# Side-chain swaps in a nanobody against the ATP synthase epsilon chain

The target is the ATP synthase epsilon chain from the Patescibacteria group.

Target sequence: MSTFLLEIITPDRVVFSDSVSMVTLPTVAGEIGILAHHIPLFTKIVEGEVKVKKDDGSNFFLAVGSGFIEVTPKKTTILLSSAYKAEELNEAEILEAKKRAEEALRAKPVGEALIAAQNLFMRSTIALNVLNRQKKRGIKPLV

Starting nanobody, numbered sequentially rather than by an antibody scheme: DVQLVESGGGLVQPGGSLRLSCAASESIFGVNYLAWYRQGPGEQRELVAVITESGFTFYADSVKGRFTISRDNAKNMVYLLMSNLRPEDTAVYYCNRIPGKPWGQGTQVTVSS

Predicted structure:
Amino acid sequence: MSTFLLEIITPDRVVFSDSVSMVTLPTVAGEIGILAHHIPLFTKIVEGEVKVKKDDGSNFFLAVGSGFIEVTPKKTTILLSSAYKAEELNEAEILEAKKRAEEALRAKPVGEALIAAQNLFMRSTIALNVLNRQKKRGIKPLV
Amino acid sequence: DVQLVESGGGLVQPGGSLRLSCAASESIFGVNYLAWYRQGPGEQRELVAVITESGFTFYADSVKGRFTISRDNAKNMVYLLMSNLRPEDTAVYYCNRIPGKPWGQGTQVTVSS
């Protein structure tokens, strides 16, 4: 089982630094996976979910903003404009934000109000999915 | 801790250019990631440009093609060449390593319409 050093950083902090077996991330060309001994790579990351597979088989998930990945022989670095570990997410706040978005959408808003409600719903759903995958529990969205 | 001091900001007309400078208190040789950030009025600080030790660059979509980051390890300097400036580029610009701690005072760039 091959591992490589992965560093995930944001402008404000180191989010993760350890040896891992795989990292999966969203790019403009689609989702890609990085394994040990991957060829050198520098490319842009888009908003979405990053999945880190540790060598014990456990998974670690992040809700991420845009950034880049740099793969070198010595380490893989992911720099992100923002990122949240699942354990840093506040489930109550996420569920409240999703509930507010659902209520706003039921009012059949138009224009900027519609766009704002759709964005809040999408971001809350991404964050909740990250939290649920980390916990490995099924949390069904409220409809 | 590496202290970074920003300079070169000012008032400029739309379409103009500025070159920002960032002087480090210690050698930046071996520092993997150096970056420029900006914070507009009432906005959160955002990443503008990054230069890696390997020489790769990354730019926010809003500035790509107009801004150029560079580093001079011998002089312990980081630069941001800003071209074709727009009023939306008005902000306090900060230079830092990543992660960015501590933050300097920044340098104000104002693009007047």

Binding was never measured, so every structure and outcome here is a computed prediction.

## Step 1

Q: What does p.Phe56Tyr/p.Ile98Val, in CDR2 and CDR3, do to the starting design?

A: Predicted affinity rises. Binder position 56 gains a hydroxyl and still rests against target Phe42, while position 98 loses a carbon and still meets target Ile9 and Leu79. The unchanged partners do not explain the gain, and this step cannot credit either swap alone. Both carry forward into the incumbent, the best design so far.

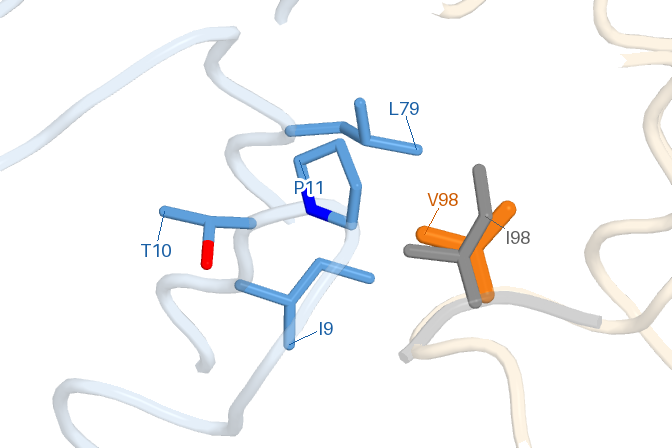
The p.Ile98Val swap, with the old side chain in gray, the new one in orange, and target Ile9, Thr10, Pro11 and Leu79 in blue. Each close-up shows one of several predicted models, with close polar atoms joined by dashes; the text counts only contacts that most of the models share.

## Step 2

Q: How does p.Tyr33His, in CDR1, compare with the incumbent?

A: Predicted affinity holds about level. Binder Tyr33 lies against target Ile9, Phe68 and Thr77 and hydrogen-bonds to Glu70 and Thr77. Histidine keeps only the packing with Phe68 and Thr77, and binder Lys64 comes near the like-charged target Lys44. A smaller aromatic ring may be enough here, even without those hydrogen bonds. Tyr33 stays.

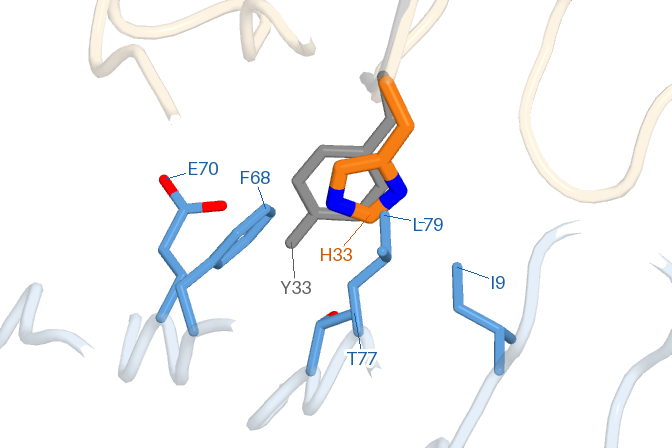
The p.Tyr33His swap beside target Ile9, Phe68, Glu70, Thr77 and Leu79.

## Step 3

Q: What follows from p.Val50Ile/p.Gly100Ser, in CDR2 and CDR3?

A: Predicted affinity falls sharply. Binder Ile50 touches target Phe68 and Leu79, as valine does. Binder Ser100 keeps glycine's backbone hydrogen bond to target Pro11 and adds another to that residue's backbone, so the contacts leave the loss unexplained. Either larger residue might crowd a snug site, but their effects cannot be separated. Neither is kept.

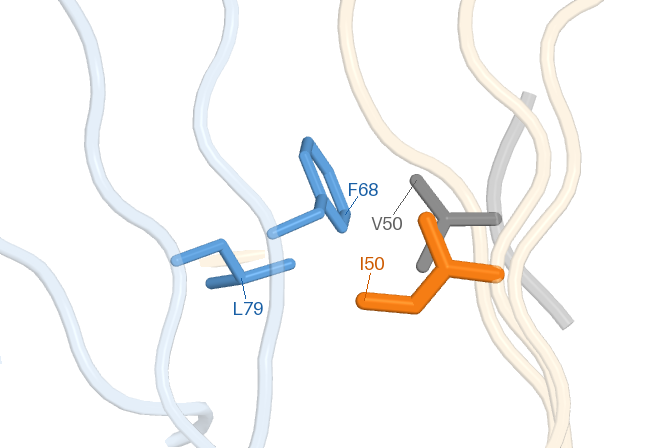
The p.Val50Ile swap with target Phe68 and Leu79.

## Step 4

Q: What happens when p.Phe58Trp enlarges a ring in CDR2?

A: Predicted affinity rises. Binder Phe58 lies over target Gly67 and Phe68. Tryptophan keeps both, reaches Ser66 and hydrogen-bonds to the Gly67 backbone. Glycine leaves its backbone accessible, which probably suits a broad ring carrying an NH donor. The gain comes even though binder Lys64 approaches target Lys44, and Trp58 joins the incumbent.

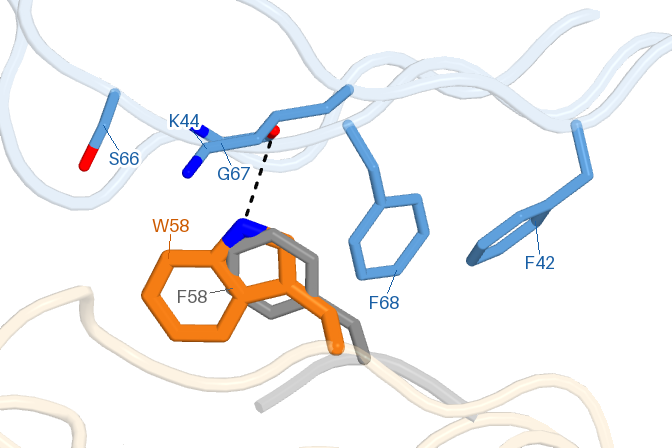
The p.Phe58Trp swap among target Phe42, Lys44, Ser66, Gly67 and Phe68.

## Step 5

Q: How does the design respond to a positive charge in CDR1, from p.Asn32Arg?

A: Its predicted affinity rises. Binder Asn32 hydrogen-bonds to target Glu70, whereas arginine forms a salt bridge with it, hydrogen-bonds to Thr77 and lies along Lys75. Binder Thr52 also gains contact with target Phe42. The new interactions seem to outweigh any repulsion from the positive Lys75. Arg32 is carried forward.

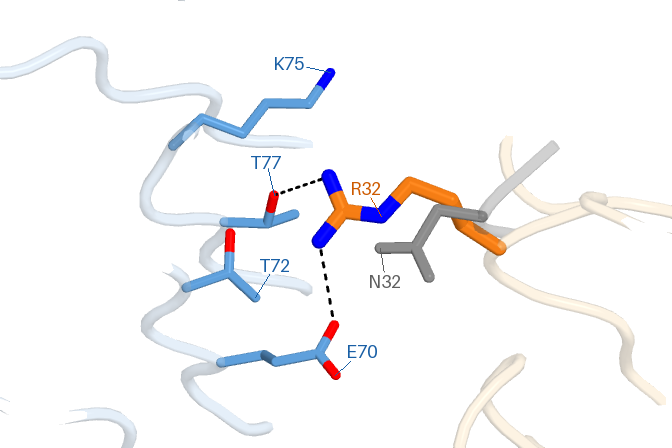
The p.Asn32Arg swap near target Glu70, Thr72, Lys75 and Thr77.

## Step 6

Q: What comes of placing leucines in CDR1 and CDR3 with p.Tyr33Leu/p.Gly100Leu?

A: Predicted affinity falls steeply. In the incumbent, binder Tyr33 covers target Ile9, Phe68, Thr77 and Leu79 and hydrogen-bonds to Glu70, while binder Gly100 pairs its backbone with target Pro11. The variant cannot be placed reliably, so its contacts are unknown. Losing the flat ring, adding bulk at the glycine, or both could be responsible. The incumbent stands.

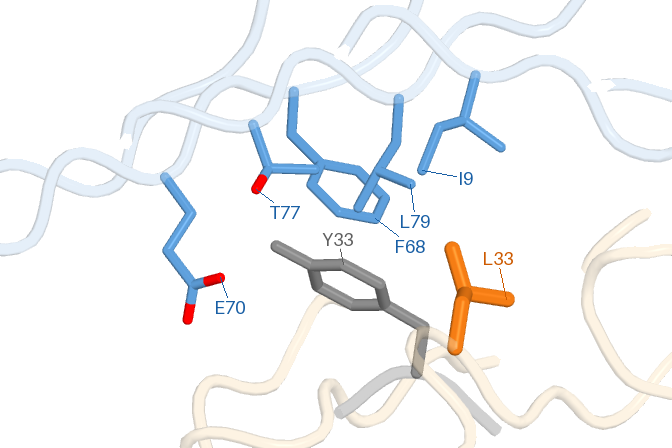
The p.Tyr33Leu swap with target Ile9, Phe68, Glu70, Thr77 and Leu79.

## Step 7

Q: What does a small polar side chain do in CDR1, as in p.Tyr33Asn?

A: It brings a large fall in predicted affinity. Of tyrosine's target partners, asparagine retains only Leu79. The neighbors rearrange too: binder Arg32 leaves target Glu70 and Thr77 for a salt bridge with Glu7, binder Thr52 moves from target Phe42 to Glu70, and binder Ser54 hydrogen-bonds to Glu70. Since histidine is tolerated, the likely need is an aromatic ring over this largely hydrophobic patch. Tyr33 remains.

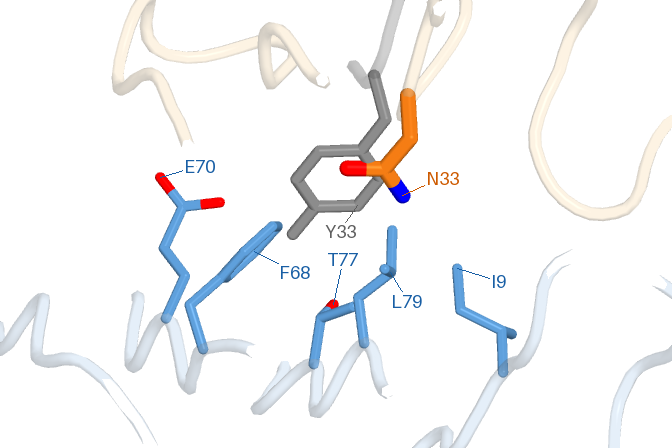
The p.Tyr33Asn swap facing target Ile9, Phe68, Glu70, Thr77 and Leu79.

## Step 8

Q: What is the effect of p.Ser54Arg, in CDR2?

A: Predicted affinity is essentially unchanged. Serine and arginine alike only graze target Glu70, and binder Thr52 loses its contact with target Phe42. No new salt bridge forms, which suggests that an opposite charge needs the right geometry as well as proximity. The incumbent keeps Ser54.

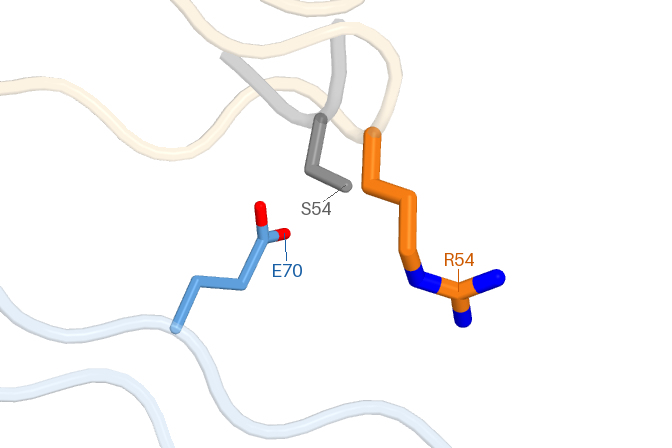
The p.Ser54Arg swap and target Glu70.

## Step 9

Q: How does p.Gly55Leu, which adds a side chain in CDR2, fare?

A: Predicted affinity stays about the same. Neither residue makes lasting contact with the target, so the added hydrophobic surface presumably has nothing to bury against. Elsewhere, binder Pro99 picks up target Val14 without evident benefit. The swap is not adopted.

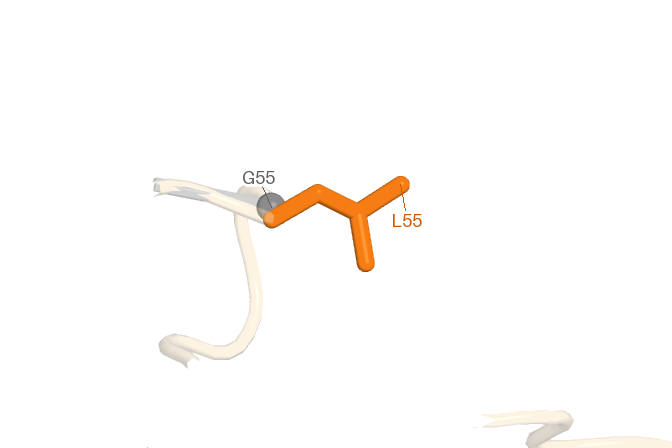
The p.Gly55Leu swap, with no target residue near enough to draw.

## Step 10

Q: What about p.Val31Ile, in CDR1?

A: There is no appreciable change in predicted affinity. Although binder position 31 adjoins Arg32, neither valine nor isoleucine engages the target consistently, so the extra carbon probably goes unused. Val31 stays.

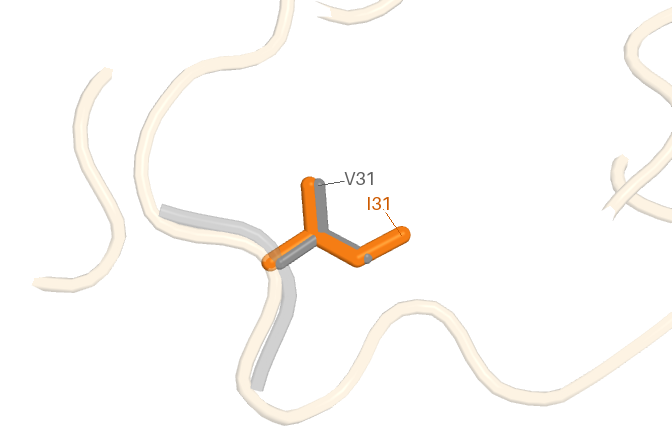
The p.Val31Ile swap, with no target residue within drawing range.

## Step 11

Q: Where does p.Tyr56Ser/p.Pro99His, in CDR2 and CDR3, leave the design?

A: Predicted affinity falls, and the nanobody shifts on the target. Binder Ser56 still touches target Phe42, but His99 meets target Pro11 and Leu79 in place of proline's partners Ile9, Asp12 and Arg13. Binder Tyr33 trades target Ile9 and Phe68 for Phe42 and Glu70, binder Tyr37 leaves target Pro11, and binder Arg32 gains a salt bridge with target Glu7. Rigid proline may help hold CDR3 in position, though the lost ring at 56 could also matter. Both swaps are dropped.

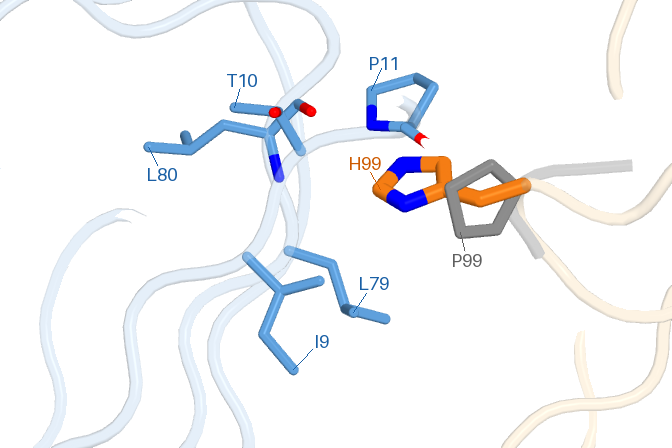
The p.Pro99His swap, with the old binder laid onto the new pose, near target Ile9, Thr10, Pro11, Leu79 and Leu80.

## Step 12

Q: What results when p.Ser54Gly/p.Tyr56Gly puts two glycines into CDR2?

A: The result is a fall in predicted affinity. Binder position 54 loses its faint contact with target Glu70, and position 56 now only brushes target Phe42. Removing the aromatic packing is a plausible cause, as is the flexibility of three consecutive glycines, but neither swap is tested alone. The incumbent is retained.

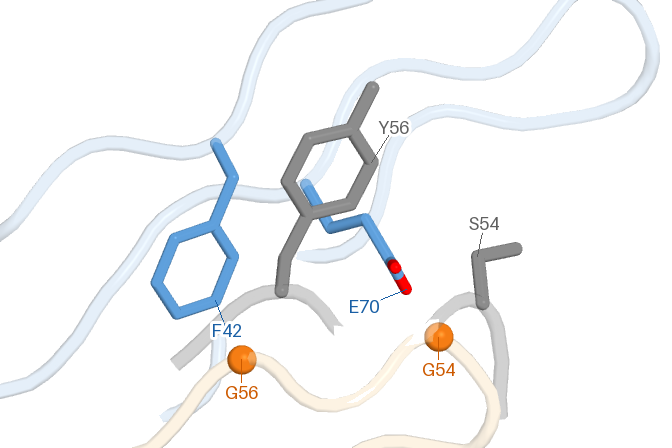
The p.Ser54Gly/p.Tyr56Gly swaps with target Phe42 and Glu70.

## Step 13

Q: What does p.Tyr56Phe, a return to the starting residue in CDR2, do?

A: Predicted affinity falls. Either ring sits against target Phe42, but with phenylalanine binder Thr52 no longer does. This swap isolates the hydroxyl and favors it in the current design. It may help settle the loop, although the Thr52 contact is an incomplete explanation, since step 8 loses it at no clear cost. Tyr56 is kept.

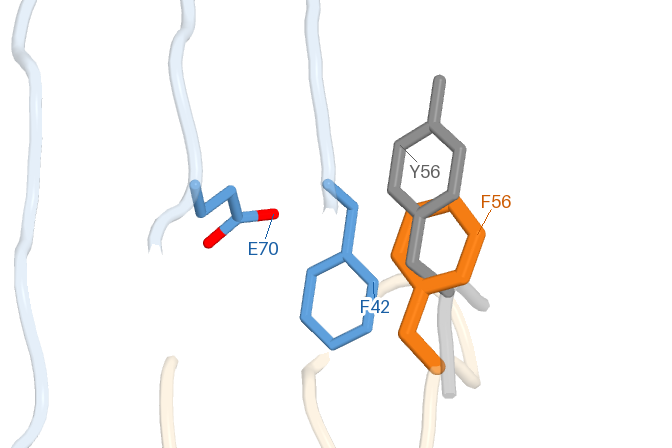
The p.Tyr56Phe swap beside target Phe42 and Glu70.

## Step 14

Q: How does p.Val98Asn, in CDR3, turn out?

A: Predicted affinity falls a long way. Binder Val98 nestles against target Ile9 and Leu79, whereas the asparagine variant yields no trustworthy bound arrangement. An amide facing these hydrocarbon side chains would probably shed water without gaining hydrogen bonds in return. Val98 remains.

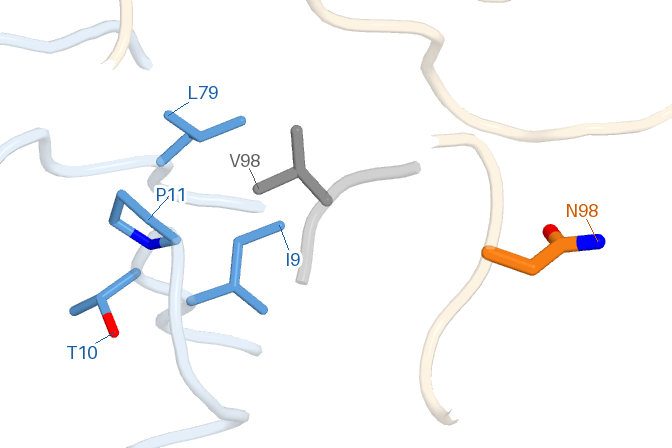
The p.Val98Asn variant laid onto the earlier design's pose, with target Ile9, Thr10, Pro11 and Leu79.

## Step 15

Q: What does p.Val50Gln do in CDR2?

A: It causes a steep fall in predicted affinity. Binder Val50 fits against target Phe68 and Leu79, and with glutamine the modelled complex is too uncertain to assign contacts. A longer, polar side chain likely suits this nonpolar spot poorly. A tight size limit would also fit step 3, though a second swap clouds that comparison. Val50 stays.

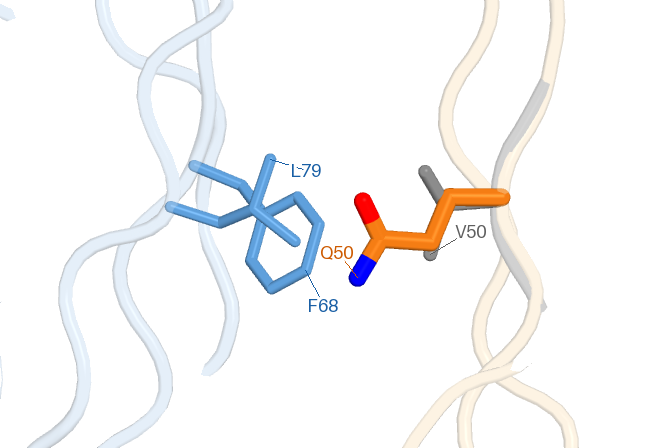
The p.Val50Gln variant laid onto the earlier design's pose, with target Phe68 and Leu79.

## Step 16

Q: What follows when p.Lys101Tyr trades a charge for a ring in CDR3?

A: Predicted affinity is about level with the incumbent's. Binder Lys101 only skims target Asp12, and tyrosine finds no regular partner, so that charge pairing appears to contribute little. The swap is not kept.

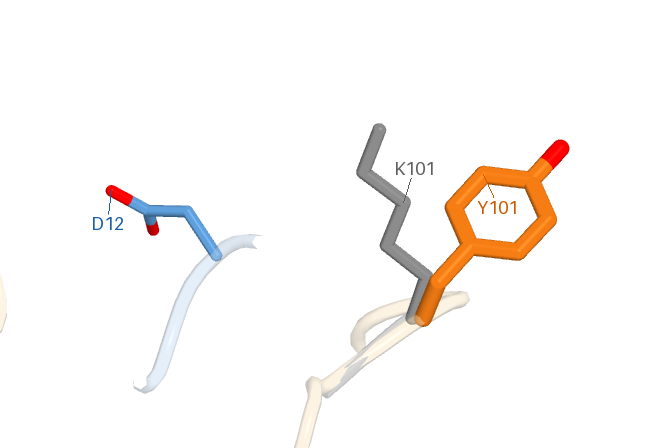
The p.Lys101Tyr swap and target Asp12.

## The final design

The best design is the incumbent from step 5, carrying p.Asn32Arg/p.Phe56Tyr/p.Phe58Trp/p.Ile98Val. Its predicted affinity is far above that of the start, and its interface is modelled with confidence.

Final sequence: DVQLVESGGGLVQPGGSLRLSCAASESIFGVRYLAWYRQGPGEQRELVAVITESGYTWYADSVKGRFTISRDNAKNMVYLLMSNLRPEDTAVYYCNRVPGKPWGQGTQVTVSS

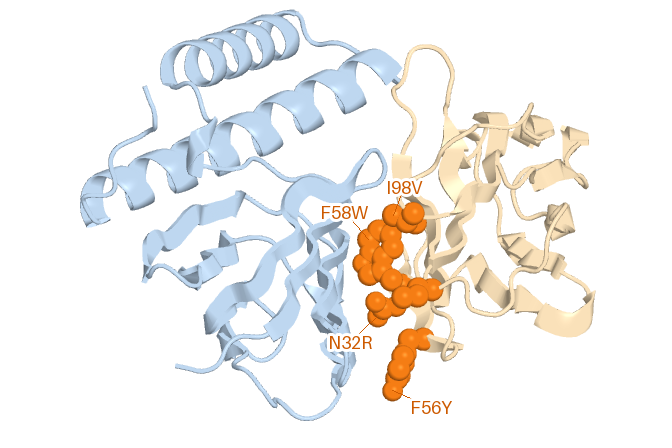
The whole final complex, with the target in pale blue, the binder in pale orange and the side chains that differ from the start as orange spheres.

## What this target wants from a binder

The predictions favor close, mostly nonpolar cover for the strand surface formed by target Ile9, Phe68 and Leu79. The binder supplies an aromatic ring at 33, where tyrosine and histidine fare similarly, and compact valines at 50 and 98.

Around that core, they favor side chains that combine packing with a polar group. Binder Arg32 pairs with target Glu70, binder Trp58 hydrogen-bonds to the backbone of target Gly67, and binder Tyr56 rests on target Phe42. Binder Pro99 and Gly100, which meet the target around its Pro11 and Asp12 loop, are prudent to keep, although they are changed only alongside other swaps.

The clearest thing to avoid is a polar amide at binder position 33, 50 or 98, where those tried each lower predicted affinity greatly. Extra bulk at 50 or 100 and loss of the ring at 56 are also suspect, on less direct evidence. The larger side chains tried at 31, 54, 55 and 101 have little or no contact with the target and bring no predicted gain.